# Minibinder design against a Sphingobacteriaceae DUF86 domain-containing protein

Target sequence: MSDDIENLPVYQKAKEILILAKHICESLKEDGQKEHIEHQILSNAMIISAKIAGAVGCDLYSLKMENLVKIKFAVREMFEGILFARLIKINPNDYVQLMRTAIEEFRLEYVKWIRTFSQADDLKDDWAIRYVIDKTDDFDVKMVSNDDRIPNPDDPDSRWFDWDDEDL

Starting binder: MIRAYLKVFADILDILLEDDDDDSGDGDDETLRRDLDILVEVFLDSLKENLSRIVRHHFDDERIIRRVDKYYRLFKKRVREALDERL

This is the structural model for those sequences.
């Protein structure tokens, strides 16, 4: 199989995420936590692409899926760094929304990509973990709209994610 | 596997170096050095993780262990060549 990673749409979206993450890091105001936040954002943005390479380079389904799960964690850790930077007011709010959009575009390609994985040459997990992919069309559509990302303070069901004061 | 890793490494390296060419009053060598250190760390960890899974299936095969070491050295050499070419 000559699937060149260069032509893989999920990889193109991963590169766009890295470019945006780099710009976000460059925009951060000086703060005692700036270097830590930059490291969290940038390292995880790079991990996304590195794990795509790992999945492309591995023929065993369970090993491919291990790389794919690590991608999900890296996206989450990267975005948490961006959210924290906004929380302490060292980045503009526009970057949070831009990254949400970039992540959603990446997620759509990720879902399409994992459906192409062959399970024929797989190895049973010694820890009794099996990777099941839901192949229904439920995941092929954008799951976040602009209305859902901007809570209505008059609607108690649309409130923002509740932050615990201990998380601050 | 190695070809994909090298391609991604080169692409990320190009992204990190792209801003040095022109209008940057912030051609901050300290920032670029930090970003390159992160890149190398991420890719060393990722490559070793995948190779460790492969070696687990072939634990008694010293040929695979020697290949891992060879590919690691090749990866480092190409990192140095890319940096020298851009710097």
């Amino acid at each position: 199989m000559s699937d060149d990673i260069e032509n893989l749409p999920v990889y193109q979206k991963a590169k766009e995420i890295l470019i945006l993450a780099k710009h976000i890091c460059e925009s951060l105001k000086e703060d005692g936590q700036k270097e830590h936040i930059e490291h969290q954002i940038l390292s995880n943005a790079m991990i996304i692409s590195a794990k795509i390479a790992g999945a492309v380079g591995c023929d065993l389904y369970s090993l491919k899926m291990e790389n794919l799960v690590k991608i999900k964690f890296a996206v989450r850790e990267m975005f948490e760094g961006i959210l924290f930077a906004r929380l302490i007011k060292i980045n503009p709010n526009d970057y949070v929304q831009l990254m949400r959009t970039a992540i959603e575009e990446f997620r759509l390609e990720y879902v399409k990509w994992i459906r192409t994985f062959s399970q024929a040459d797989d190895l049973k997990d010694d820890w009794a973990i099996r990777y099941v992919i839901d192949k229904t069309d439920d995941f092929d559509v954008k799951m976040v709209s602009n209305d859902d990302r901007i809570p209505n303070p008059d609607d108690p069901d649309s409130r923002w994610f509740d932050w615990d004061d201990e998380d601050l | 596997m190695i070809r994909a890793y090298l391609k991604v490494f080169a692409d990320i390296l190009d992204i990190l170096l792209e801003d040095d060419d022109d209008d940057s009053g912030d051609g901050d060598d300290e920032t670029l050095r930090r970003d390159l250190d992160i890149l190398v760390e991420v890719f060393l960890d990722s490559l070793k993780e995948n190779l460790s899974r492969i070696v687990r299936h072939h634990f008694d095969d010293e040929r695979i262990i020697r290949r891992v070491d060879k590919y690691y050295r090749l990866f480092k050499k190409r990192v140095r060549e890319a940096l020298d070419e851009r710097l």

All structures and outcomes here were computed by a prediction model, and no binding was measured.

## Helix 1 and the neighbouring face of helix 2

The starting binder was the first template. Val8Lys changed a helix 1 residue that lay against target Tyr11, Ser49 and Ala53. With this change, the binder was predicted to grip far more loosely than the template. Lys8 reached target Ile5 but left Ser49, and binder Asp11 lost its salt bridge to target Lys15. A long, charged side chain probably suited this largely nonpolar spot poorly.

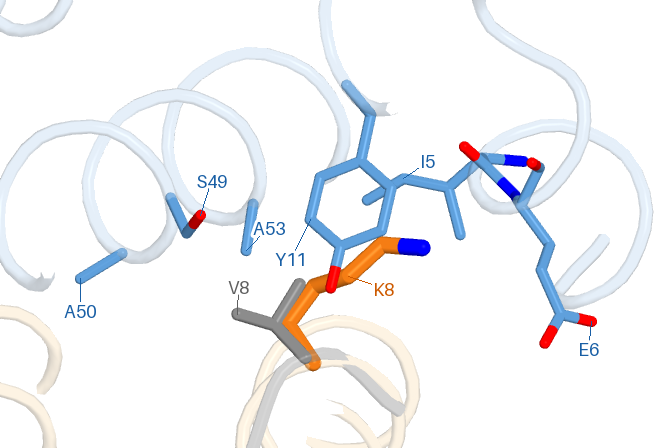
Val8Lys near target Ile5, Tyr11, Ser49 and Ala53, with the old side chain gray, the new one orange and target residues blue. The close-ups each come from a single predicted structure, whose polar contacts are dashed; the text goes by what most predictions agree on, which may be fewer bonds.

Ala4Arg + Asp11Lys replaced an alanine touching target Ala53 and an aspartate bonded to target Tyr11 and Lys15. Modelled binding appeared diminished. Arg4 met target Val56 instead, while Lys11 lost both the hydrogen bond and the salt bridge. Positive charge beside target Lys15 may have hurt, though the changes were not separated.

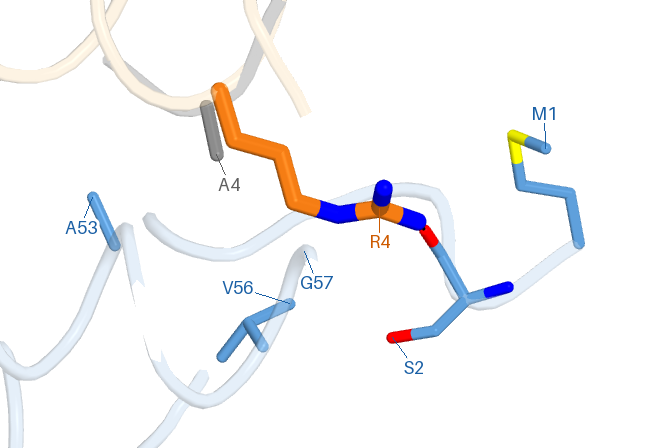
Ala4Arg near target Ala53, Val56 and Gly57.

Ile15Pro + Arg34Ile + Leu39Val altered residues contacting target Ile19, Glu38 and Met46, respectively. The predicted interface was far worse than the template's. The binder could not be placed reliably, leaving its new contacts unknown. Proline may have broken helix 1, and Ile34 could not have kept the arginine's salt bridge.

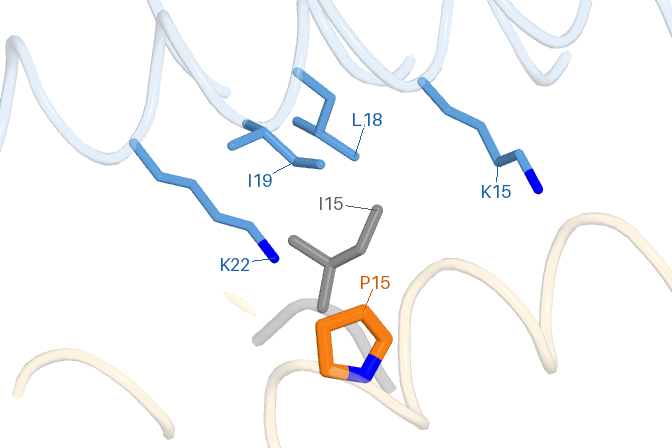
Ile15Pro near target Lys15, Leu18 and Ile19.

Before Ala4Phe + Val42Met + Asn50Gln, the alanine touched target Ala53, the valine lay on target Ser43, Met46 and Ile47, and the asparagine hydrogen-bonded to target Asn67. The combination was predicted to be detrimental. Phe4 spread over more of the target and Gln50 kept the hydrogen bond, while Met42 lost target Ser43. The contacts did not clearly explain the decline.

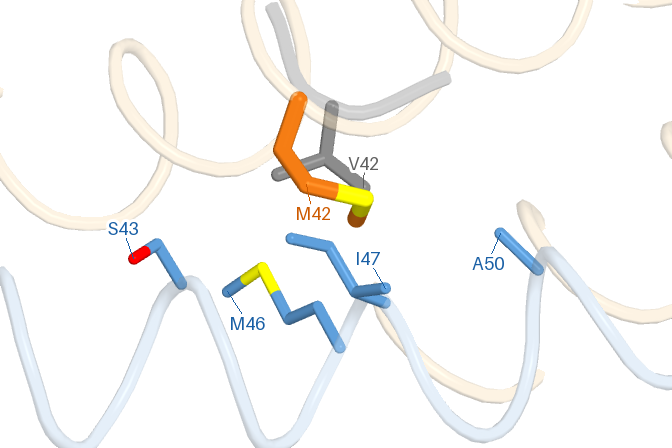
Val42Met near target Ser43, Met46 and Ile47.

Ile38Leu reshaped a helix 2 side chain resting on target His39, Ser43 and Met46. Predicted affinity was gained, and this design became the template. Leu38 kept those neighbours and added target Leu42. Leucine branches farther from the backbone and favors helices, either of which may have improved the fit.

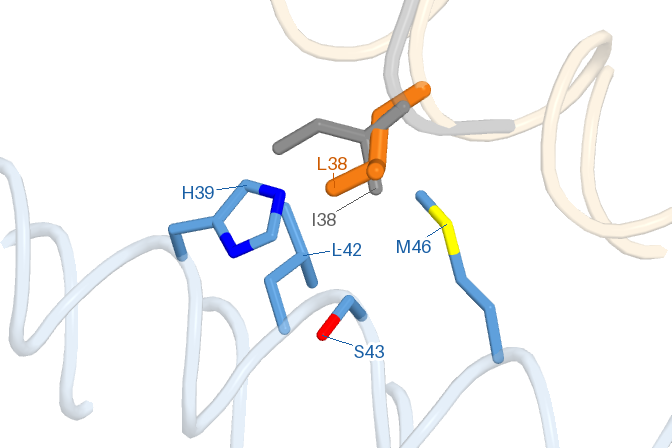
Ile38Leu near target His39, Leu42, Ser43 and Met46.

## The two ends of helix 1

Arg3Tyr changed a residue with no lasting hold on the target. Once it was made, the binder was expected to grip more loosely than the template. Tyr3 only grazed target Glu6, so the contacts offered little explanation.

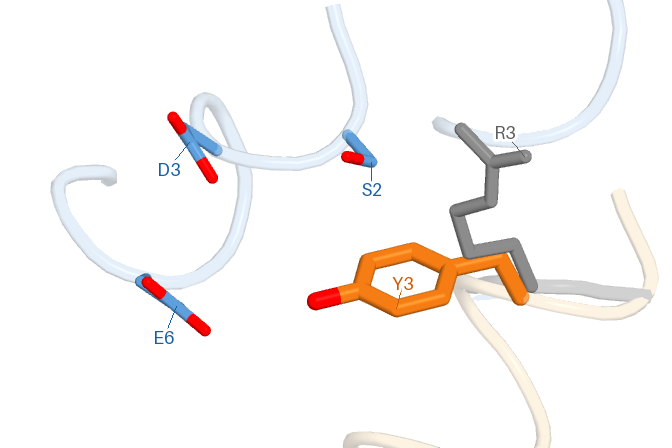
Arg3Tyr near target Ser2, Asp3 and Glu6.

Asp19Met + Asp23Glu replaced an aspartate that by now only brushed target Lys22 and His23, and a loop residue with no regular partner. Binding appeared enhanced in the model, and both changes entered the template. Met19 settled against target Ile19, Lys22 and His23, and binder Asp35 gained a salt bridge to that lysine. Glu23 sat near the like charge of target Glu26, making the methionine's packing the more plausible, though unproven, cause.

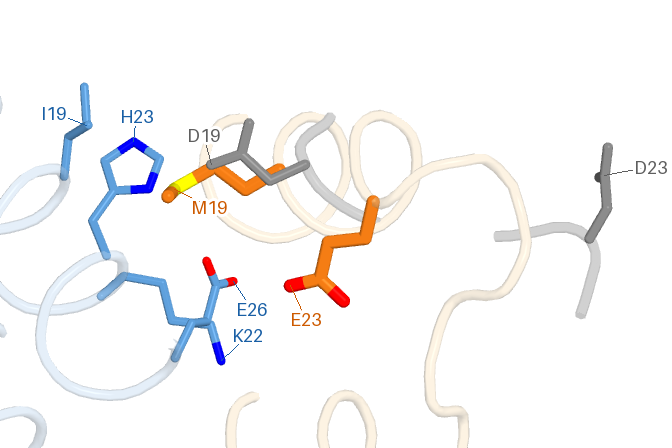
Asp19Met + Asp23Glu near target Ile19, Lys22, His23 and Glu26.

## The C-terminal half of helix 2

Asn50Asp + His57Lys + His58Phe came next. Binder Asn50 had hydrogen-bonded to target Asn67 and the Gly54 backbone, binder His57 had touched target Leu123 and Asp126, and binder His58 had no stable contact. The computed interface was better than the template's, and all three changes were carried forward. Asp50 kept target Asn67 and paired with target Lys51. Lys57 paired with target Asp125 while lying along Leu63 and Leu123, and Phe58 also covered target Leu123. Complementary charges and added nonpolar contact probably helped, in unknown shares.

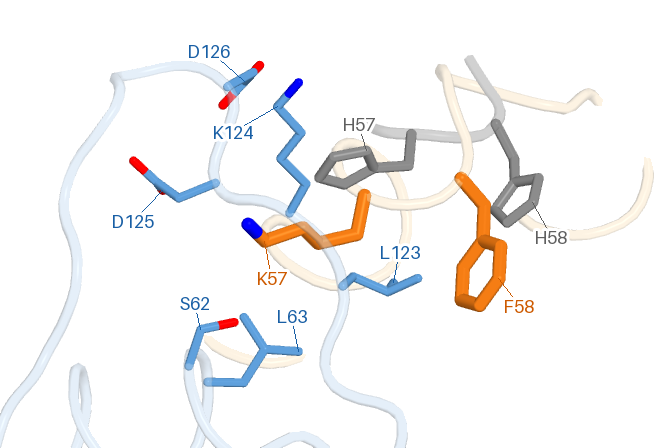
His57Lys + His58Phe near target Leu63, Leu123, Asp125 and Asp126.

Glu49Lys + Phe58Leu altered a glutamate bridging target Lys51 and Lys70, and the ring on target Leu123. The pair was predicted to harm binding. Neither new side chain held on to the target, and binder Asp50 lost its hydrogen bond to target Asn67. The target's lysines probably repelled Lys49, while Leu58 may have lacked reach.

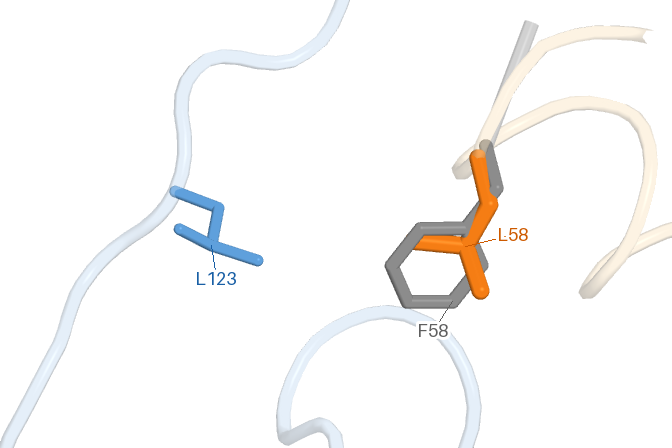
Phe58Leu near target Leu123.

Leu16Pro + Glu49Leu + Lys57Trp replaced a leucine skimming target Met46, the same bridging glutamate, and the lysine paired with target Asp125. Much predicted affinity was lost. Trp57 spread across target Leu60, Ser62, Leu63 and Leu123, but the salt bridges from binder positions 49 and 57 vanished. Pro16 made no lasting contact and may have distorted helix 1.

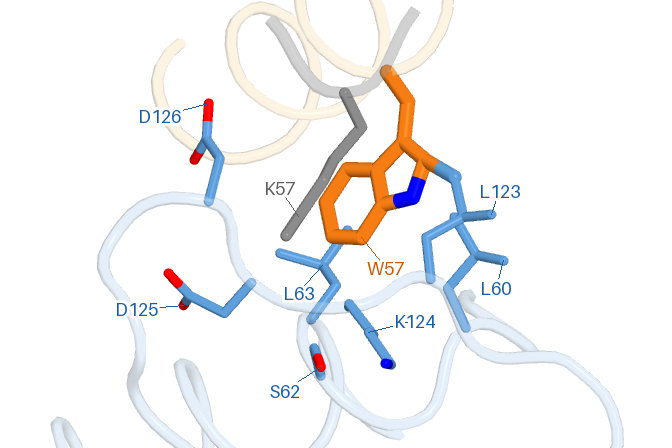
Lys57Trp near target Leu60, Leu63, Leu123 and Asp125.

## The patch around target Met46 and Ile19

Leu38Asn + Leu39Phe changed two leucines on target Met46, the first of which also touched target Leu42 and Ser43. The resulting binder was predicted to hold far more loosely. Asn38 traded its packing for a hydrogen bond to target Ser43, while Phe39 stayed on target Met46. Lost nonpolar cover was a likely cause, although crowding by the ring was also possible.

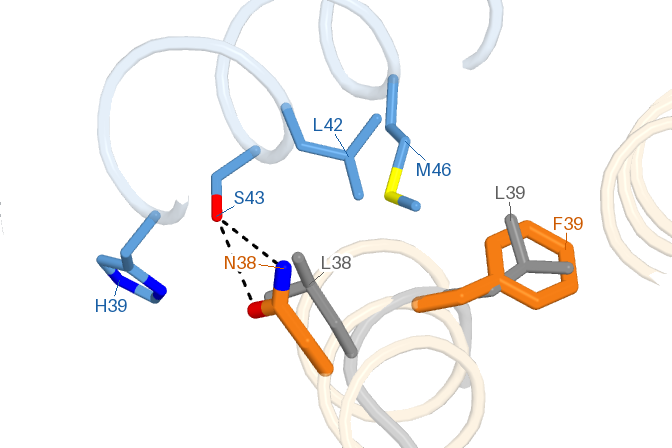
Leu38Asn + Leu39Phe near target Leu42, Ser43 and Met46.

Ile15Thr + Asp20Ser replaced an isoleucine against target Lys15, Leu18 and Ile19, and an aspartate without a steady partner. Modelled binding appeared essentially unaffected, so the template stayed. Thr15 retained only target Ile19, and Ser20 remained unengaged.

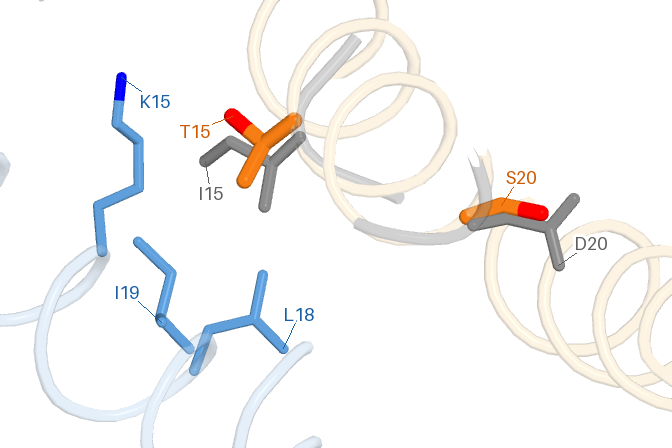
Ile15Thr + Asp20Ser with target Lys15, Leu18 and Ile19.

Ile15Thr alone replaced that same isoleucine. The predicted interface was about equal to the template's, and the change was not kept. Thr15 again touched only target Ile19, suggesting that the isoleucine's wider contacts added little and that Asp20Ser had masked nothing.

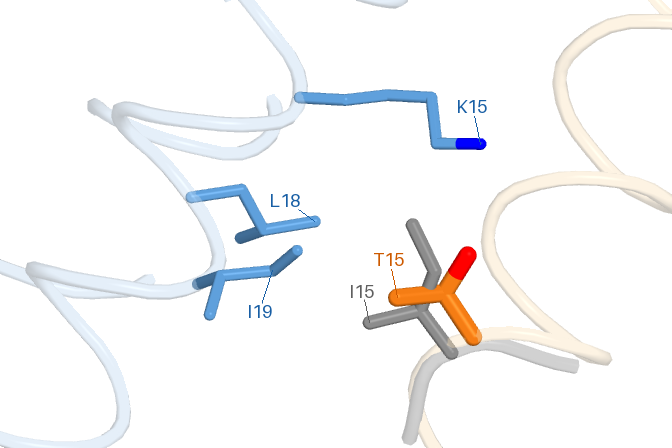
Ile15Thr near target Lys15, Leu18 and Ile19.

## Polar edges and the scaffold

In Ile12Leu + Arg53Ser, the isoleucine had touched target Leu18. The arginine had bonded to target Glu66, Asn67 and the Leu63 backbone, close to the target's positive Lys51 and Lys70. The pair was predicted to be roughly neutral and was not adopted. Leu12 added target Ser49, and Ser53 hydrogen-bonded to target Glu66. Relief of charge repulsion may have offset the lost bonds.

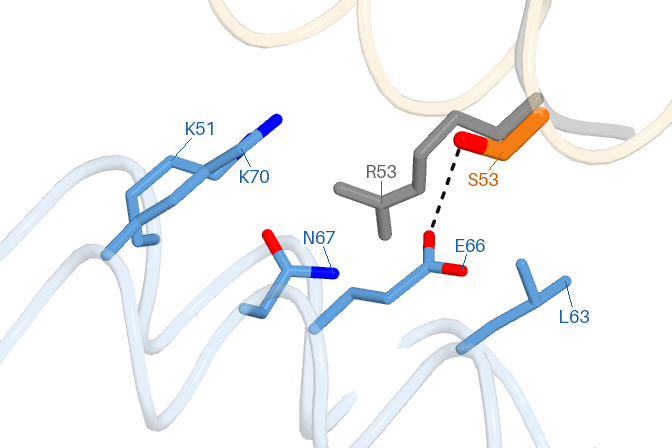
Arg53Ser near target Lys51, Glu66, Asn67 and Lys70.

Among the residues replaced in Leu17Val + Arg34Lys + Lys77Arg, only Arg34 had engaged the target, through a salt bridge to Glu38. Computed affinity fell. Lys34 merely brushed target Glu35, the other two stayed out of contact, and binder Lys57 lost its bridge to target Asp125. The shorter lysine may have reached target Glu38 less easily, though effects on the fold could not be excluded.

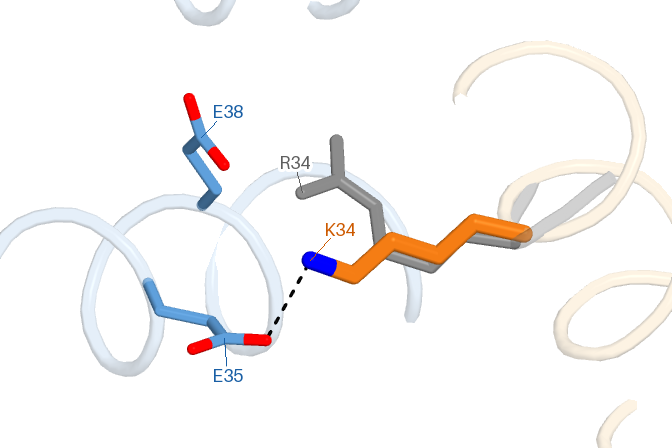
Arg34Lys near target Glu35 and Glu38.

Asp11Leu + Ile12Gly removed the aspartate bonded to target Tyr11 and Lys15 and the isoleucine on target Leu18. With both changes made, the expected grip was looser than the template's. Leu11 lay against target Glu6 and Tyr11 without polar bonds, and Gly12 scarcely reached the target. Those losses, along with glycine's tendency to loosen helices, probably contributed.

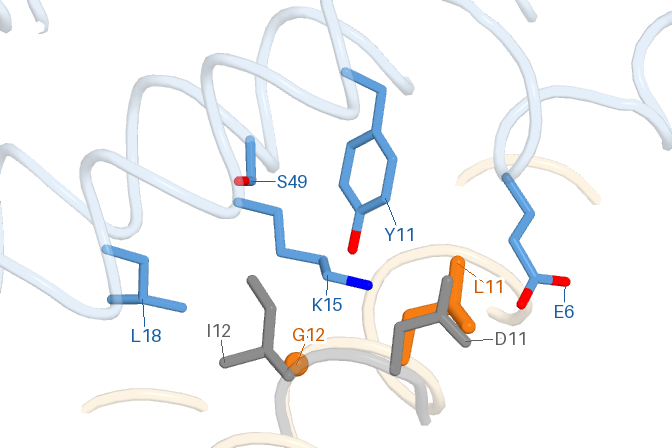
Asp11Leu + Ile12Gly near target Glu6, Tyr11, Lys15 and Leu18.

Leu51Tyr + Val68Ala + Arg73Glu changed residues in helices 2 and 3 that had no persistent target contact. Predicted binding appeared about unchanged, and the template was retained. The new residues also stayed off the interface, which probably explained the result.

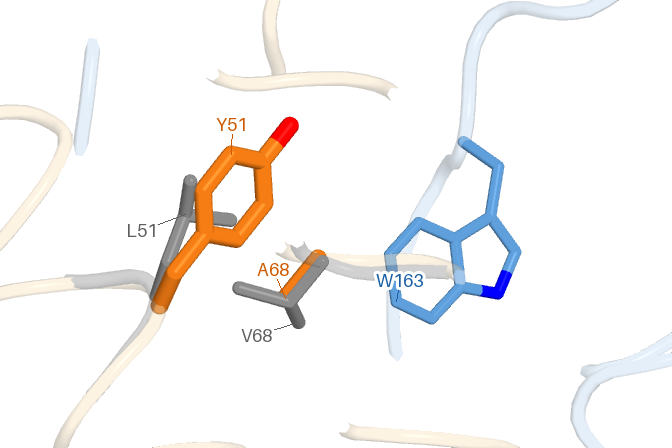
Leu51Tyr + Val68Ala with target Trp163, the old binder overlaid on the new pose.

## The whole interface

The best design carried Asp19Met + Asp23Glu + Ile38Leu + Asn50Asp + His57Lys + His58Phe. It was predicted to bind far better than the starting binder, with a confidently modelled interface.

Final sequence: MIRAYLKVFADILDILLEMDDDESGDGDDETLRRDLDLLVEVFLDSLKEDLSRIVRKFFDDERIIRRVDKYYRLFKKRVREALDERL

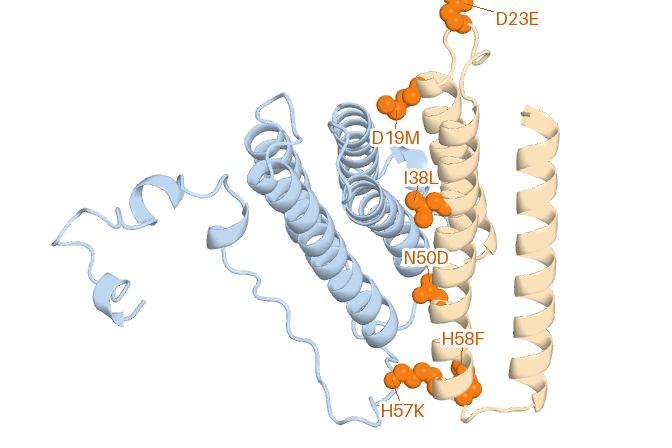
The final complex, with the target pale blue, the binder pale orange and side chains that differ from the start as orange spheres.

The predictions favored a nonpolar face spanning two helices. Compact binder residues Ala4 and Val8 suited the surface around target Ala53, while binder Leu38, Leu39 and Val42 covered target Met46. Binder Met19 and Phe58 extended this packing to target Ile19 and Leu123. Only Ile38Leu was shown to help on its own, as the other gains came in groups.

Around that face, the favored designs matched the target's charges. They had acids at binder position 11 for target Lys15, at 35 for target Lys22, and at 49 and 50 for the target's Lys51 and Lys70 patch. Binder Arg34 and Lys57 met target Glu38 and Asp125. Binder positions 15 and 53 tolerated smaller polar residues.

The predictions argued most directly against lysine at binder position 8. Grouped changes also counted against proline in helix 1, glycine at 12, bulk at 4, a polar residue at 38 and loss of the acids at 11 or 49, even where the new side chains touched more of the target.